Client: The target is a 4a-hydroxytetrahydrobiopterin dehydratase from Thermoactinomycetaceae. The site is a mostly helical surface that takes in its C-terminal tail.

The target sequence is: MKLSRREIENTLARFPGWRWENEALVKTFSFPAYMDGVHFAVRVAEEAERHDHHPDMLISYRNVTVTCTTHDTGGVTQRDVALIERIEQLMQS

The starting nanobody is: DVQLQASGGGSVQAGGSLRLSCVASQNIYRFLIVGWYRQVPGSQRERVALIKFSTPEYAGSVEGRFTISRDNAKNSIYLQMNNLKPEDSAVYYCRARLFDDYWGQGTQVTVSS

Computed backbone of the complex, before any changes:
Amino acid sequence: MKLSRREIENTLARFPGWRWENEALVKTFSFPAYMDGVHFAVRVAEEAERHDHHPDMLISYRNVTVTCTTHDTGGVTQRDVALIERIEQLMQS
Amino acid sequence: DVQLQASGGGSVQAGGSLRLSCVASQNIYRFLIVGWYRQVPGSQRERVALIKFSTPEYAGSVEGRFTISRDNAKNSIYLQMNNLKPEDSAVYYCRARLFDDYWGQGTQVTVSS
Repeated sequence: MKLSRREIENTLARFPGWRWENEALVKTFSFPAYMDGVHFAVRVAEEAERHDHHPDMLISYRNVTVTCTTHDTGGVTQRDVALIERIEQLMQS
Repeated sequence: DVQLQASGGGSVQAGGSLRLSCVASQNIYRFLIVGWYRQVPGSQRERVALIKFSTPEYAGSVEGRFTISRDNAKNSIYLQMNNLKPEDSAVYYCRARLFDDYWGQGTQVTVSS
């Protein structure tokens, strides 16, 4: 079920650096080296495959831009939020 | 699931050096974060050194004296400890993280004055 504006605002408050653009949640992650971003993207892809819910990912040198949306709803759902939580867990120290 | 085996601890006089090793049962390259922590009895386990992706980070108390490294081909994490001080005495634990934390069993470091 597509999230309301209020629900998206609450989500963004929980996850610094994510933004709501074009009916998707988007964040750009920066890394010290190109291959760090590639390794990060592979771990995200593995997680997406386990949950059968896949983001778009763009690798631009040392940046990885992750775009999460639920295409059949035309917007953001709890599946996107759950994936974002898993992605942020990869970044935790 | 993943098992870490720490070694290299021992007794040394202040000013001495030790090299800790941690061997993983699986390919260590899968873990985006690896590190070394230490614990003195009655205290919380504290971070000593961490590699997050390709960037090492150190506790202020050990910066300049300790060097963390990883060797993915050998499935190993290392901590080179130079200019050791009595306050460095602790049990040292290696750590590897993807979503869950995996910890070694610990190796004792004792630095005498």

How do they meet?

Consultant: All three CDR loops reach a patch where the target's hydrophobic F31, L90 and M91 lie among the charged D36, R43, E46 and E47. Every structure and outcome here is computed, and none is measured. Numbering is sequential along each chain and follows no antibody scheme.

Client: Round 1 makes K52M and F53I in the binder's CDR2. K52 hydrogen-bonds to the backbone of target M91, and F53 rests against target F31, D36 and M91. What happens?

Consultant: A large predicted loss, with no reliable placement of the binder. Methionine cannot donate lysine's hydrogen bond and isoleucine lacks the flat ring, so either change could be responsible.

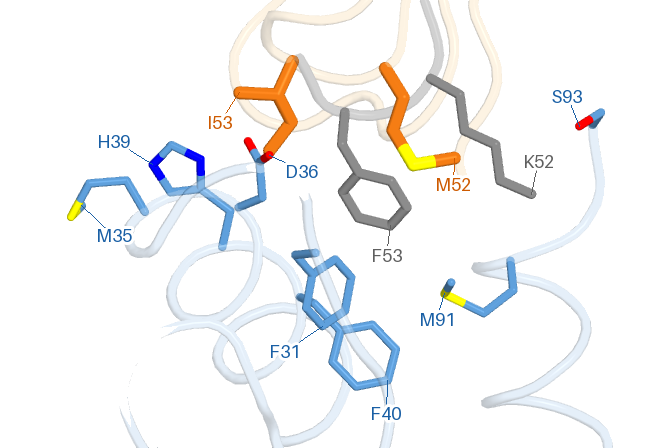
Binder changes F53I and K52M are overlaid on the earlier pose near target F31, D36 and M91, with old side chains gray, new ones orange and target residues blue. Throughout, dashed lines are the polar contacts of just the one model drawn; the discussion ignores those that don't recur across predictions.

Client: Round 2 combines L32I, F53L and R95S. Besides the F53 ring, this replaces a CDR1 leucine lying against target R43 and L90, and a CDR3 arginine grazing target S93.

Consultant: The result is a predicted loss. The binding position is uncertain, so no new contacts can be read. Reshaping two hydrophobic side chains may spoil the fit.

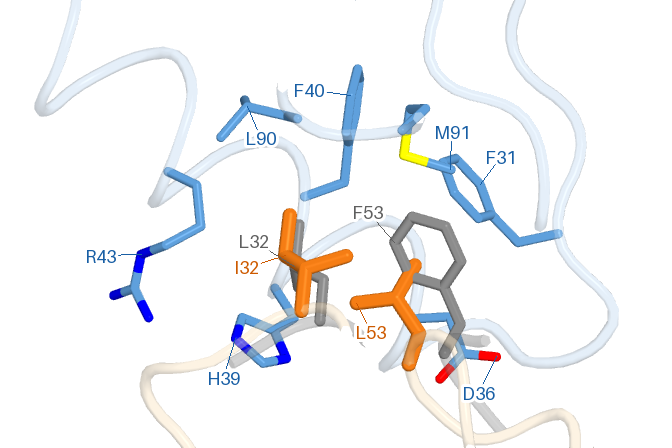
Binder changes F53L and L32I appear with target F31, R43, L90 and M91.

Client: Round 3 tries R30Y and L32H in CDR1. R30 forms a salt bridge with target E46 but sits near the positive target R43, which binder L32 touches.

Consultant: This also gives a predicted loss, without a dependable pose. Giving up the salt bridge or putting polar histidine beside target L90 might outweigh any relief from repulsion.

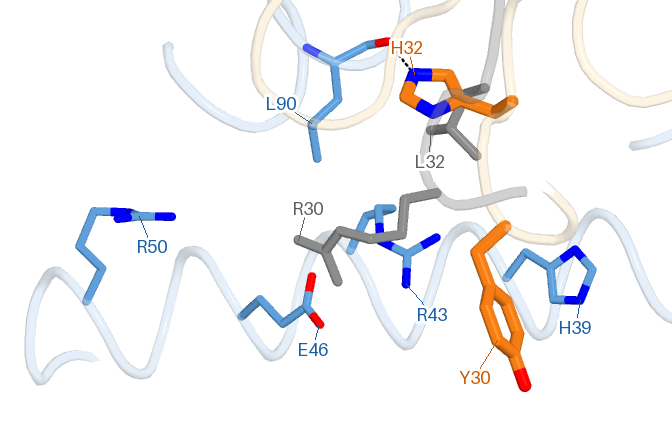
Binder changes R30Y and L32H are shown near target R43, E46 and L90.

Client: Round 4 changes the same pair, as R30K and L32P, and adds S54R in CDR2, where the serine hydrogen-bonds to target D36.

Consultant: The predicted loss is large, and the binder finds no clear position. Proline could distort CDR1, or arginine could crowd the serine's space, but the effects cannot be separated.

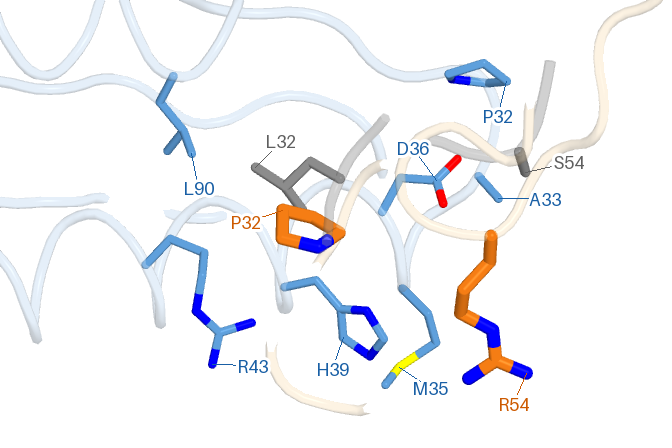
Binder changes S54R and L32P are drawn with target D36, H39, R43 and L90.

Client: What about S54R with T55K in round 5? Binder S54 has that bond to target D36, while T55 only brushes target P32.

Consultant: Again a large predicted loss, with no trustworthy pose. Positive charge near an aspartate sounds attractive, but long side chains may be unable to reproduce a short hydroxyl contact.

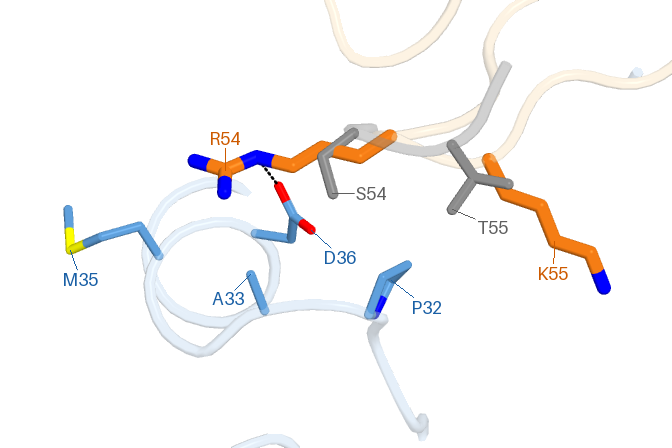
Binder changes S54R and T55K appear beside target P32 and D36.

Client: Round 6 makes F53W, L98I and F99L. F53 meets target F31, D36 and M91. In CDR3, L98 contacts target R43 and L90, and F99 lies across target E47, R86, Q89 and L90.

Consultant: Together they bring a large predicted loss and leave the complex unresolved. All three positions stay hydrophobic, which suggests that shape matters too. The starting nanobody remains the best design so far.

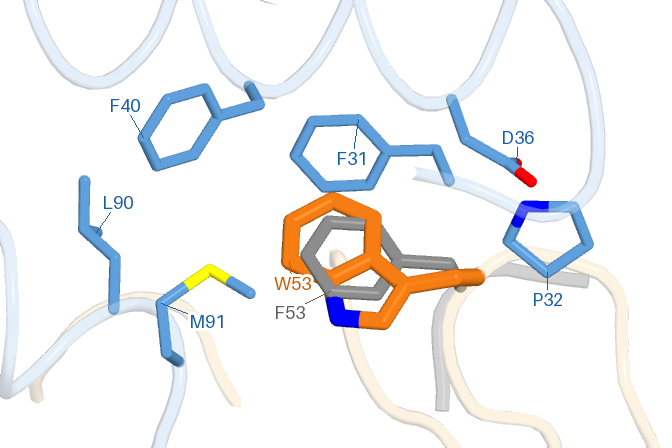
Binder change F53W is shown among target F31, D36, F40 and M91.

Client: Round 7 is L98A alone, trimming the binder leucine that leans on target R43 and L90.

Consultant: That is a predicted gain, and L98A is carried forward. Alanine still meets target R43. Binder F99 now reaches target R43 and V44, and binder R97 gains a hydrogen bond to the target's L90 backbone, though binder I33 leaves target S93. The smaller residue probably lets its neighbours settle closer.

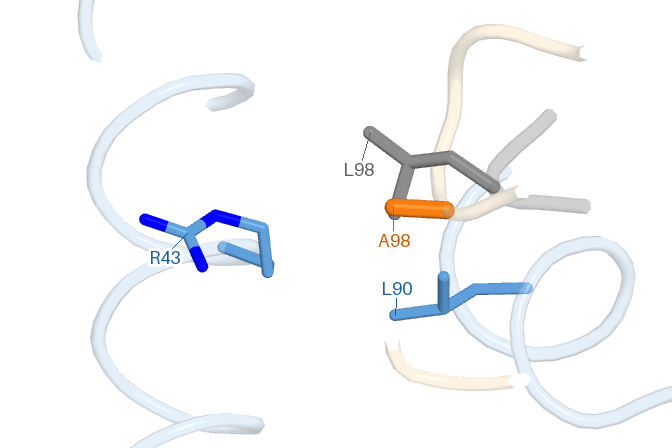
Binder change L98A is drawn beside target R43 and L90.

Client: Round 8 adds I28M in CDR1, with R97K and D101E in CDR3. R97 hydrogen-bonds to the target backbone at Q89, L90 and Q92. The other two make no lasting contact.

Consultant: A predicted gain follows, so all three join the best design so far. K97 keeps the bonds to target Q89 and Q92 and rests on S93, while binder F53 and F99 lose touch with target F40 and V44, respectively. These contacts do not explain the gain, and no single change can take the credit.

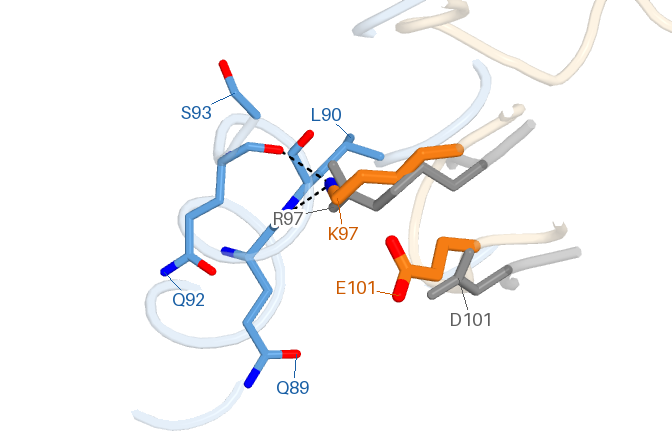
Binder changes R97K and D101E appear with target Q89, L90, Q92 and S93.

Client: Round 9 tries Y29A in CDR1, where the tyrosine just skims target R43.

Consultant: The prediction is essentially unchanged. Alanine has no consistent target contact, and binder R30 comes near the like charge of target R43. The ring seems dispensable, but the change is not kept.

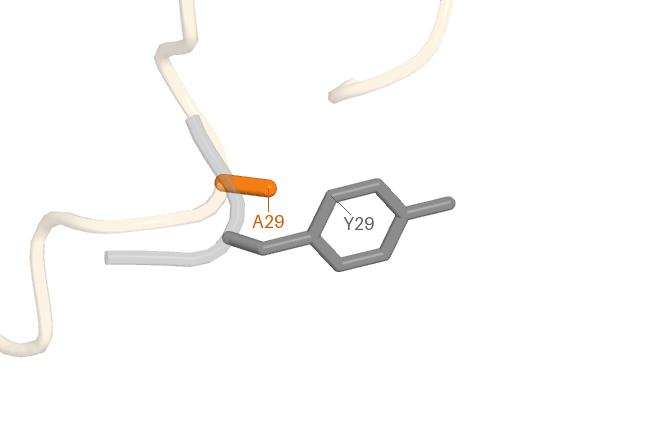
Binder change Y29A is shown with no target residue near enough to draw.

Client: Round 10 takes F53L by itself, replacing the ring against target F31, D36 and M91.

Consultant: It causes a large predicted loss. Leucine touches the same residues, and binder L32 even gains target F40, so the contacts alone do not account for it. A broad aromatic face probably fills this spot better than a branched chain.

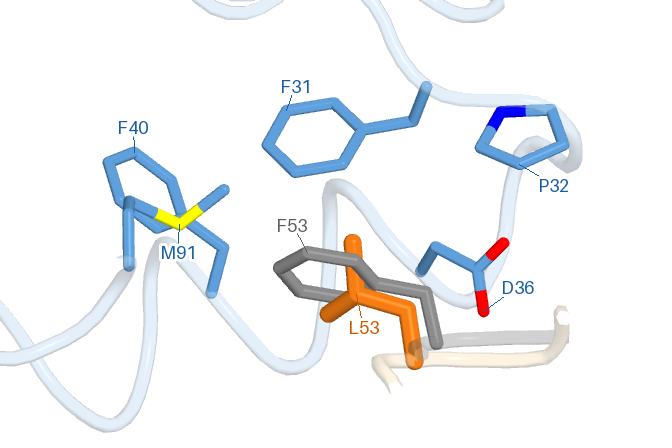
Binder change F53L appears among target F31, D36, F40 and M91.

Client: Round 11 is Y29R. What does a positive charge do in place of the tyrosine skimming target R43?

Consultant: The prediction stays about level, and tyrosine is retained. Arginine makes the same glancing contact, consistent with a position at the edge of the interface.

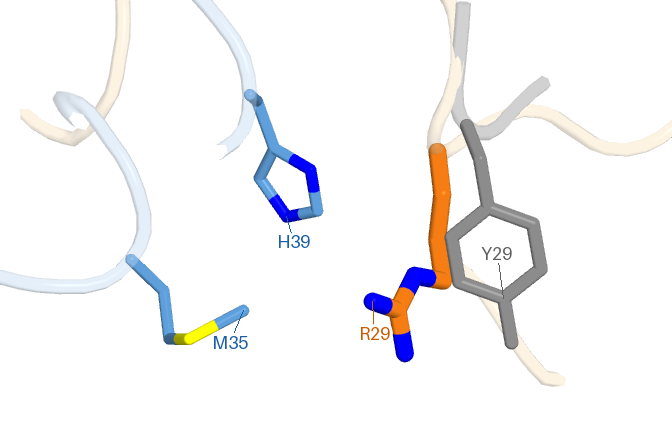
Binder change Y29R is drawn with target M35 and H39.

Client: Round 12 makes I33R in CDR1. In the best design so far, this isoleucine sits against target S93.

Consultant: It comes out as a predicted loss. Arginine hydrogen-bonds to the target backbone at L90, M91 and Q92 and lies along M91 through S93. Binder F53 gains target P32, while binder K52 loses its bond to target M91. Confining another positive charge near the binder's lysines may cost more than the new bonds repay.

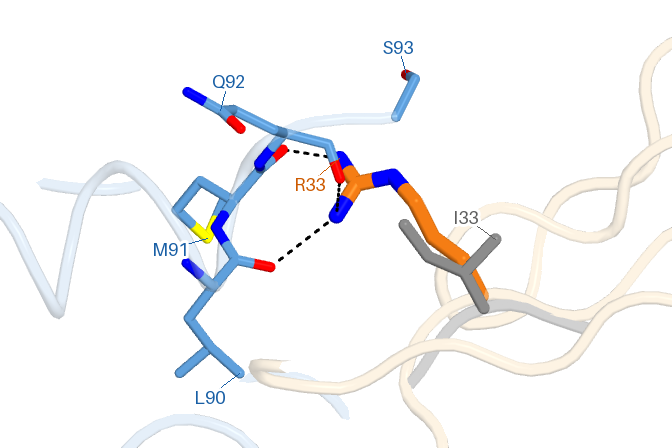
Binder change I33R is shown beside target L90, M91, Q92 and S93.

Client: Round 13 combines Y29K, F53L and A98Q. Y29 grazes target R43, F53 covers target F31, D36 and M91, and A98 lightly meets target R43, Q89 and L90.

Consultant: The set yields a predicted loss. K29 stays marginal, L53 misses target M91, and binder R30 nears target R43. Q98 presses against that arginine while binder F99 loses it. The missing ring is a likely cause, given round 10, and glutamine may also get in F99's way.

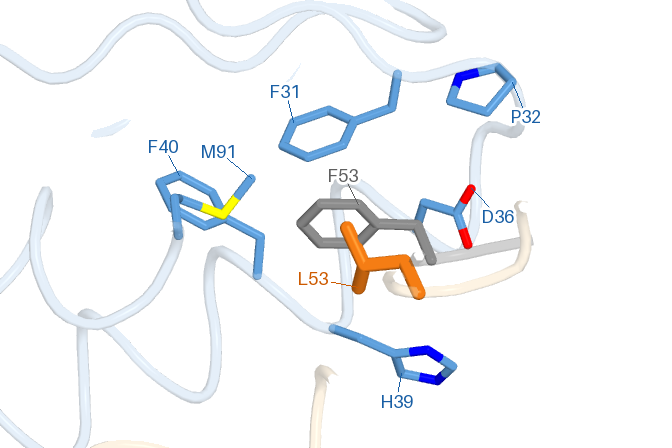
Binder change F53L appears near target F31, D36, H39 and M91.

Client: Round 14 brings R30T, L32F and A98G. R30 now only brushes target R43, L32 nestles against target H39, R43 and L90, and A98 has those light contacts.

Consultant: Here there is a large predicted loss. T30 still brushes target R43, F32 adds target F40 to leucine's partners, and G98 only grazes target L90. The ring could be too bulky or glycine could loosen CDR3, but the contacts leave the cause open.

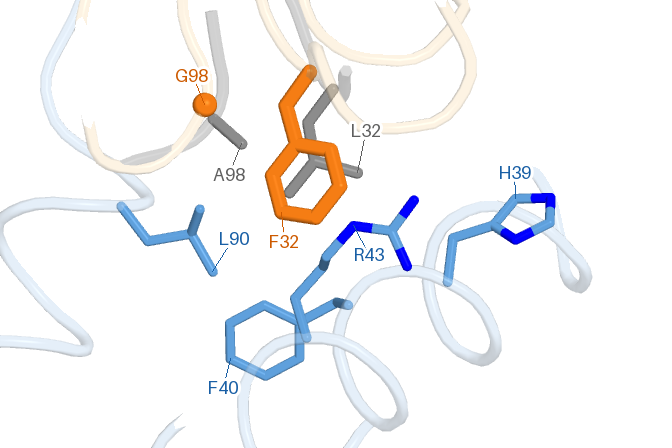
Binder changes L32F and A98G are drawn with target H39, F40, R43 and L90.

Client: Round 15 tries R30K, L32Q and F53H, replacing the same two CDR1 residues near target R43 and the ring on target F31, D36 and M91.

Consultant: A predicted loss, and the binder docks differently. K30 hydrogen-bonds to the target's F31 backbone and lies against its F31 and P32. Q32 scarcely reaches target M91, and H53 has no stable partner. Making two hydrophobic contacts polar plausibly undoes the original arrangement.

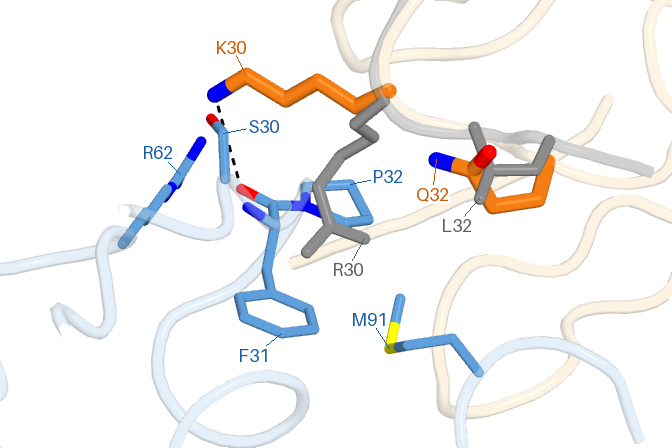
Binder changes R30K and L32Q appear near target F31, P32 and M91, with the old binder overlaid on the new pose.

Client: Round 16 is S54F alone, at the serine that hydrogen-bonds to target D36.

Consultant: That single change produces a large predicted loss, and no convincing pose emerges. Phenylalanine removes the hydroxyl and adds bulk. Together with the S54R variants, this suggests a need for a small hydrogen-bond donor.

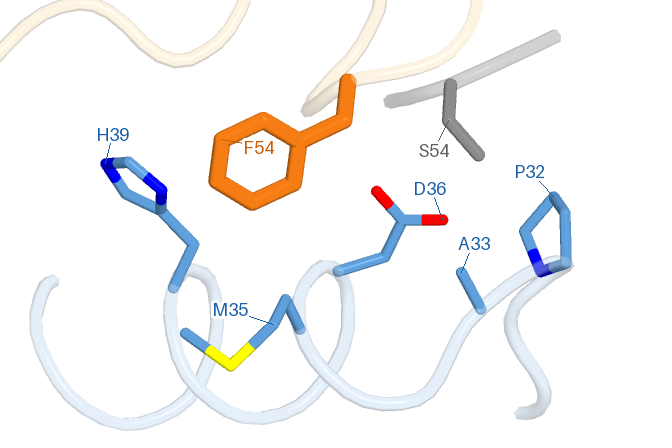
Binder change S54F is shown near target A33, M35, D36 and H39.

Client: Round 17 pairs R30P with T55V. The old residues make only faint contact, with target R43 and P32 respectively.

Consultant: There is no appreciable predicted gain or loss, and neither is kept. Proline still grazes target R43, while valine sits more firmly on target P32. Both positions appear to have some latitude.

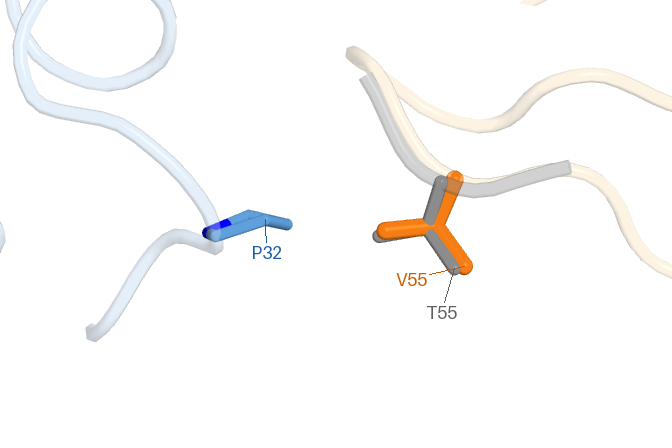
Binder change T55V is drawn beside target P32.

Client: Round 18 makes R95T and F99E in CDR3. R95 skims target S93, and F99 spreads over target R43, E47, R86 and L90.

Consultant: The pair suffers a large predicted loss, with no reliable placement. F99E is the likelier cause, since it removes a broad ring and puts negative charge near target E47, but it is not tested alone.

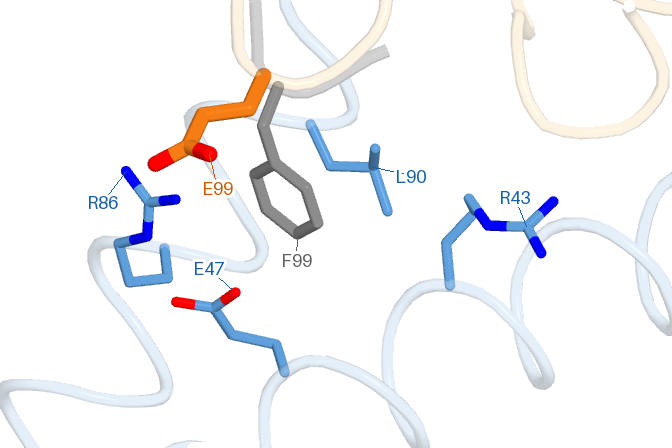
Binder change F99E is overlaid on the earlier pose among target R43, E47, R86 and L90.

Client: Round 19 tries Y29G and I33M in CDR1. Y29 lightly touches target R43, and I33 rests on target S93.

Consultant: This is a predicted gain, and both are kept. G29 still grazes target R43, while M33 extends along target M91, Q92 and S93. Binder R30 regains its salt bridge with target E46 and hydrogen-bonds through its own backbone to target R43, though their like charges are close. Methionine may follow the tail without arginine's charge, and glycine may let the loop adjust, but their shares are unknown. Binder K52 loses its bond to target M91 here too, so that alone is unlikely to explain round 12.

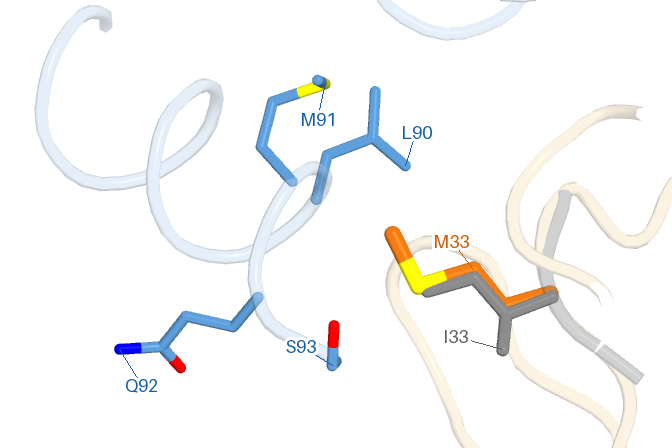
Binder change I33M appears alongside target L90, M91, Q92 and S93.

Client: Which design is best overall?

Consultant: The one from round 19, carrying I28M, Y29G, I33M, R97K, L98A and D101E. It shows a large predicted gain over the start, and its interface is modelled with confidence.

Its sequence is: DVQLQASGGGSVQAGGSLRLSCVASQNMGRFLMVGWYRQVPGSQRERVALIKFSTPEYAGSVEGRFTISRDNAKNSIYLQMNNLKPEDSAVYYCRAKAFDEYWGQGTQVTVSS

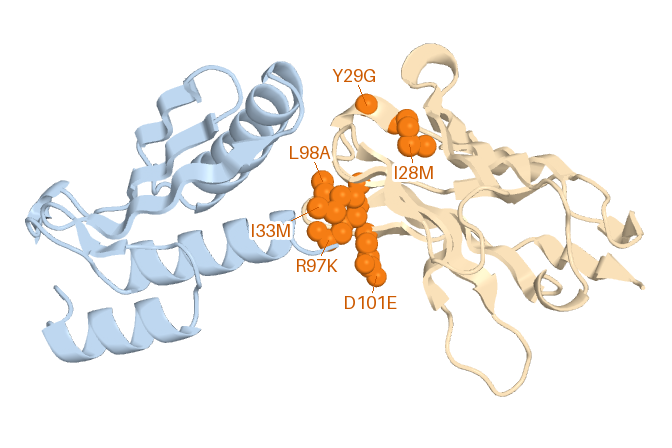
The whole final complex shows the target in pale blue and the binder in pale orange, with side chains that differ from the start as orange spheres.

Client: So what does this target want from a binder?

Consultant: The predictions favor two phenylalanine anchors: binder F53 against target F31, D36 and M91, and binder F99 across target R43, E47, R86 and L90. They also favor a medium-sized hydrophobic residue, binder L32, against target H39, R43 and L90, and a small donor, binder S54, for target D36. Single changes support F53 and S54, whereas the case for L32 and F99 rests on combined changes.

At binder position 98, alanine is preferred to leucine. The target's C-terminal end is held by binder K97, which bonds to the backbone of Q89, L90 and Q92 in the final model, and by the flexible, uncharged binder M33. Binder R30 can pair with target E46, while binder positions 29 and 55 look more tolerant.

The predictions argue against leucine at binder position 53, bulk at 54 and arginine at 33, and less directly against polar residues at 32 or an acid at 99. They favor side chains of fitting shape and charge over those that simply touch more of the target.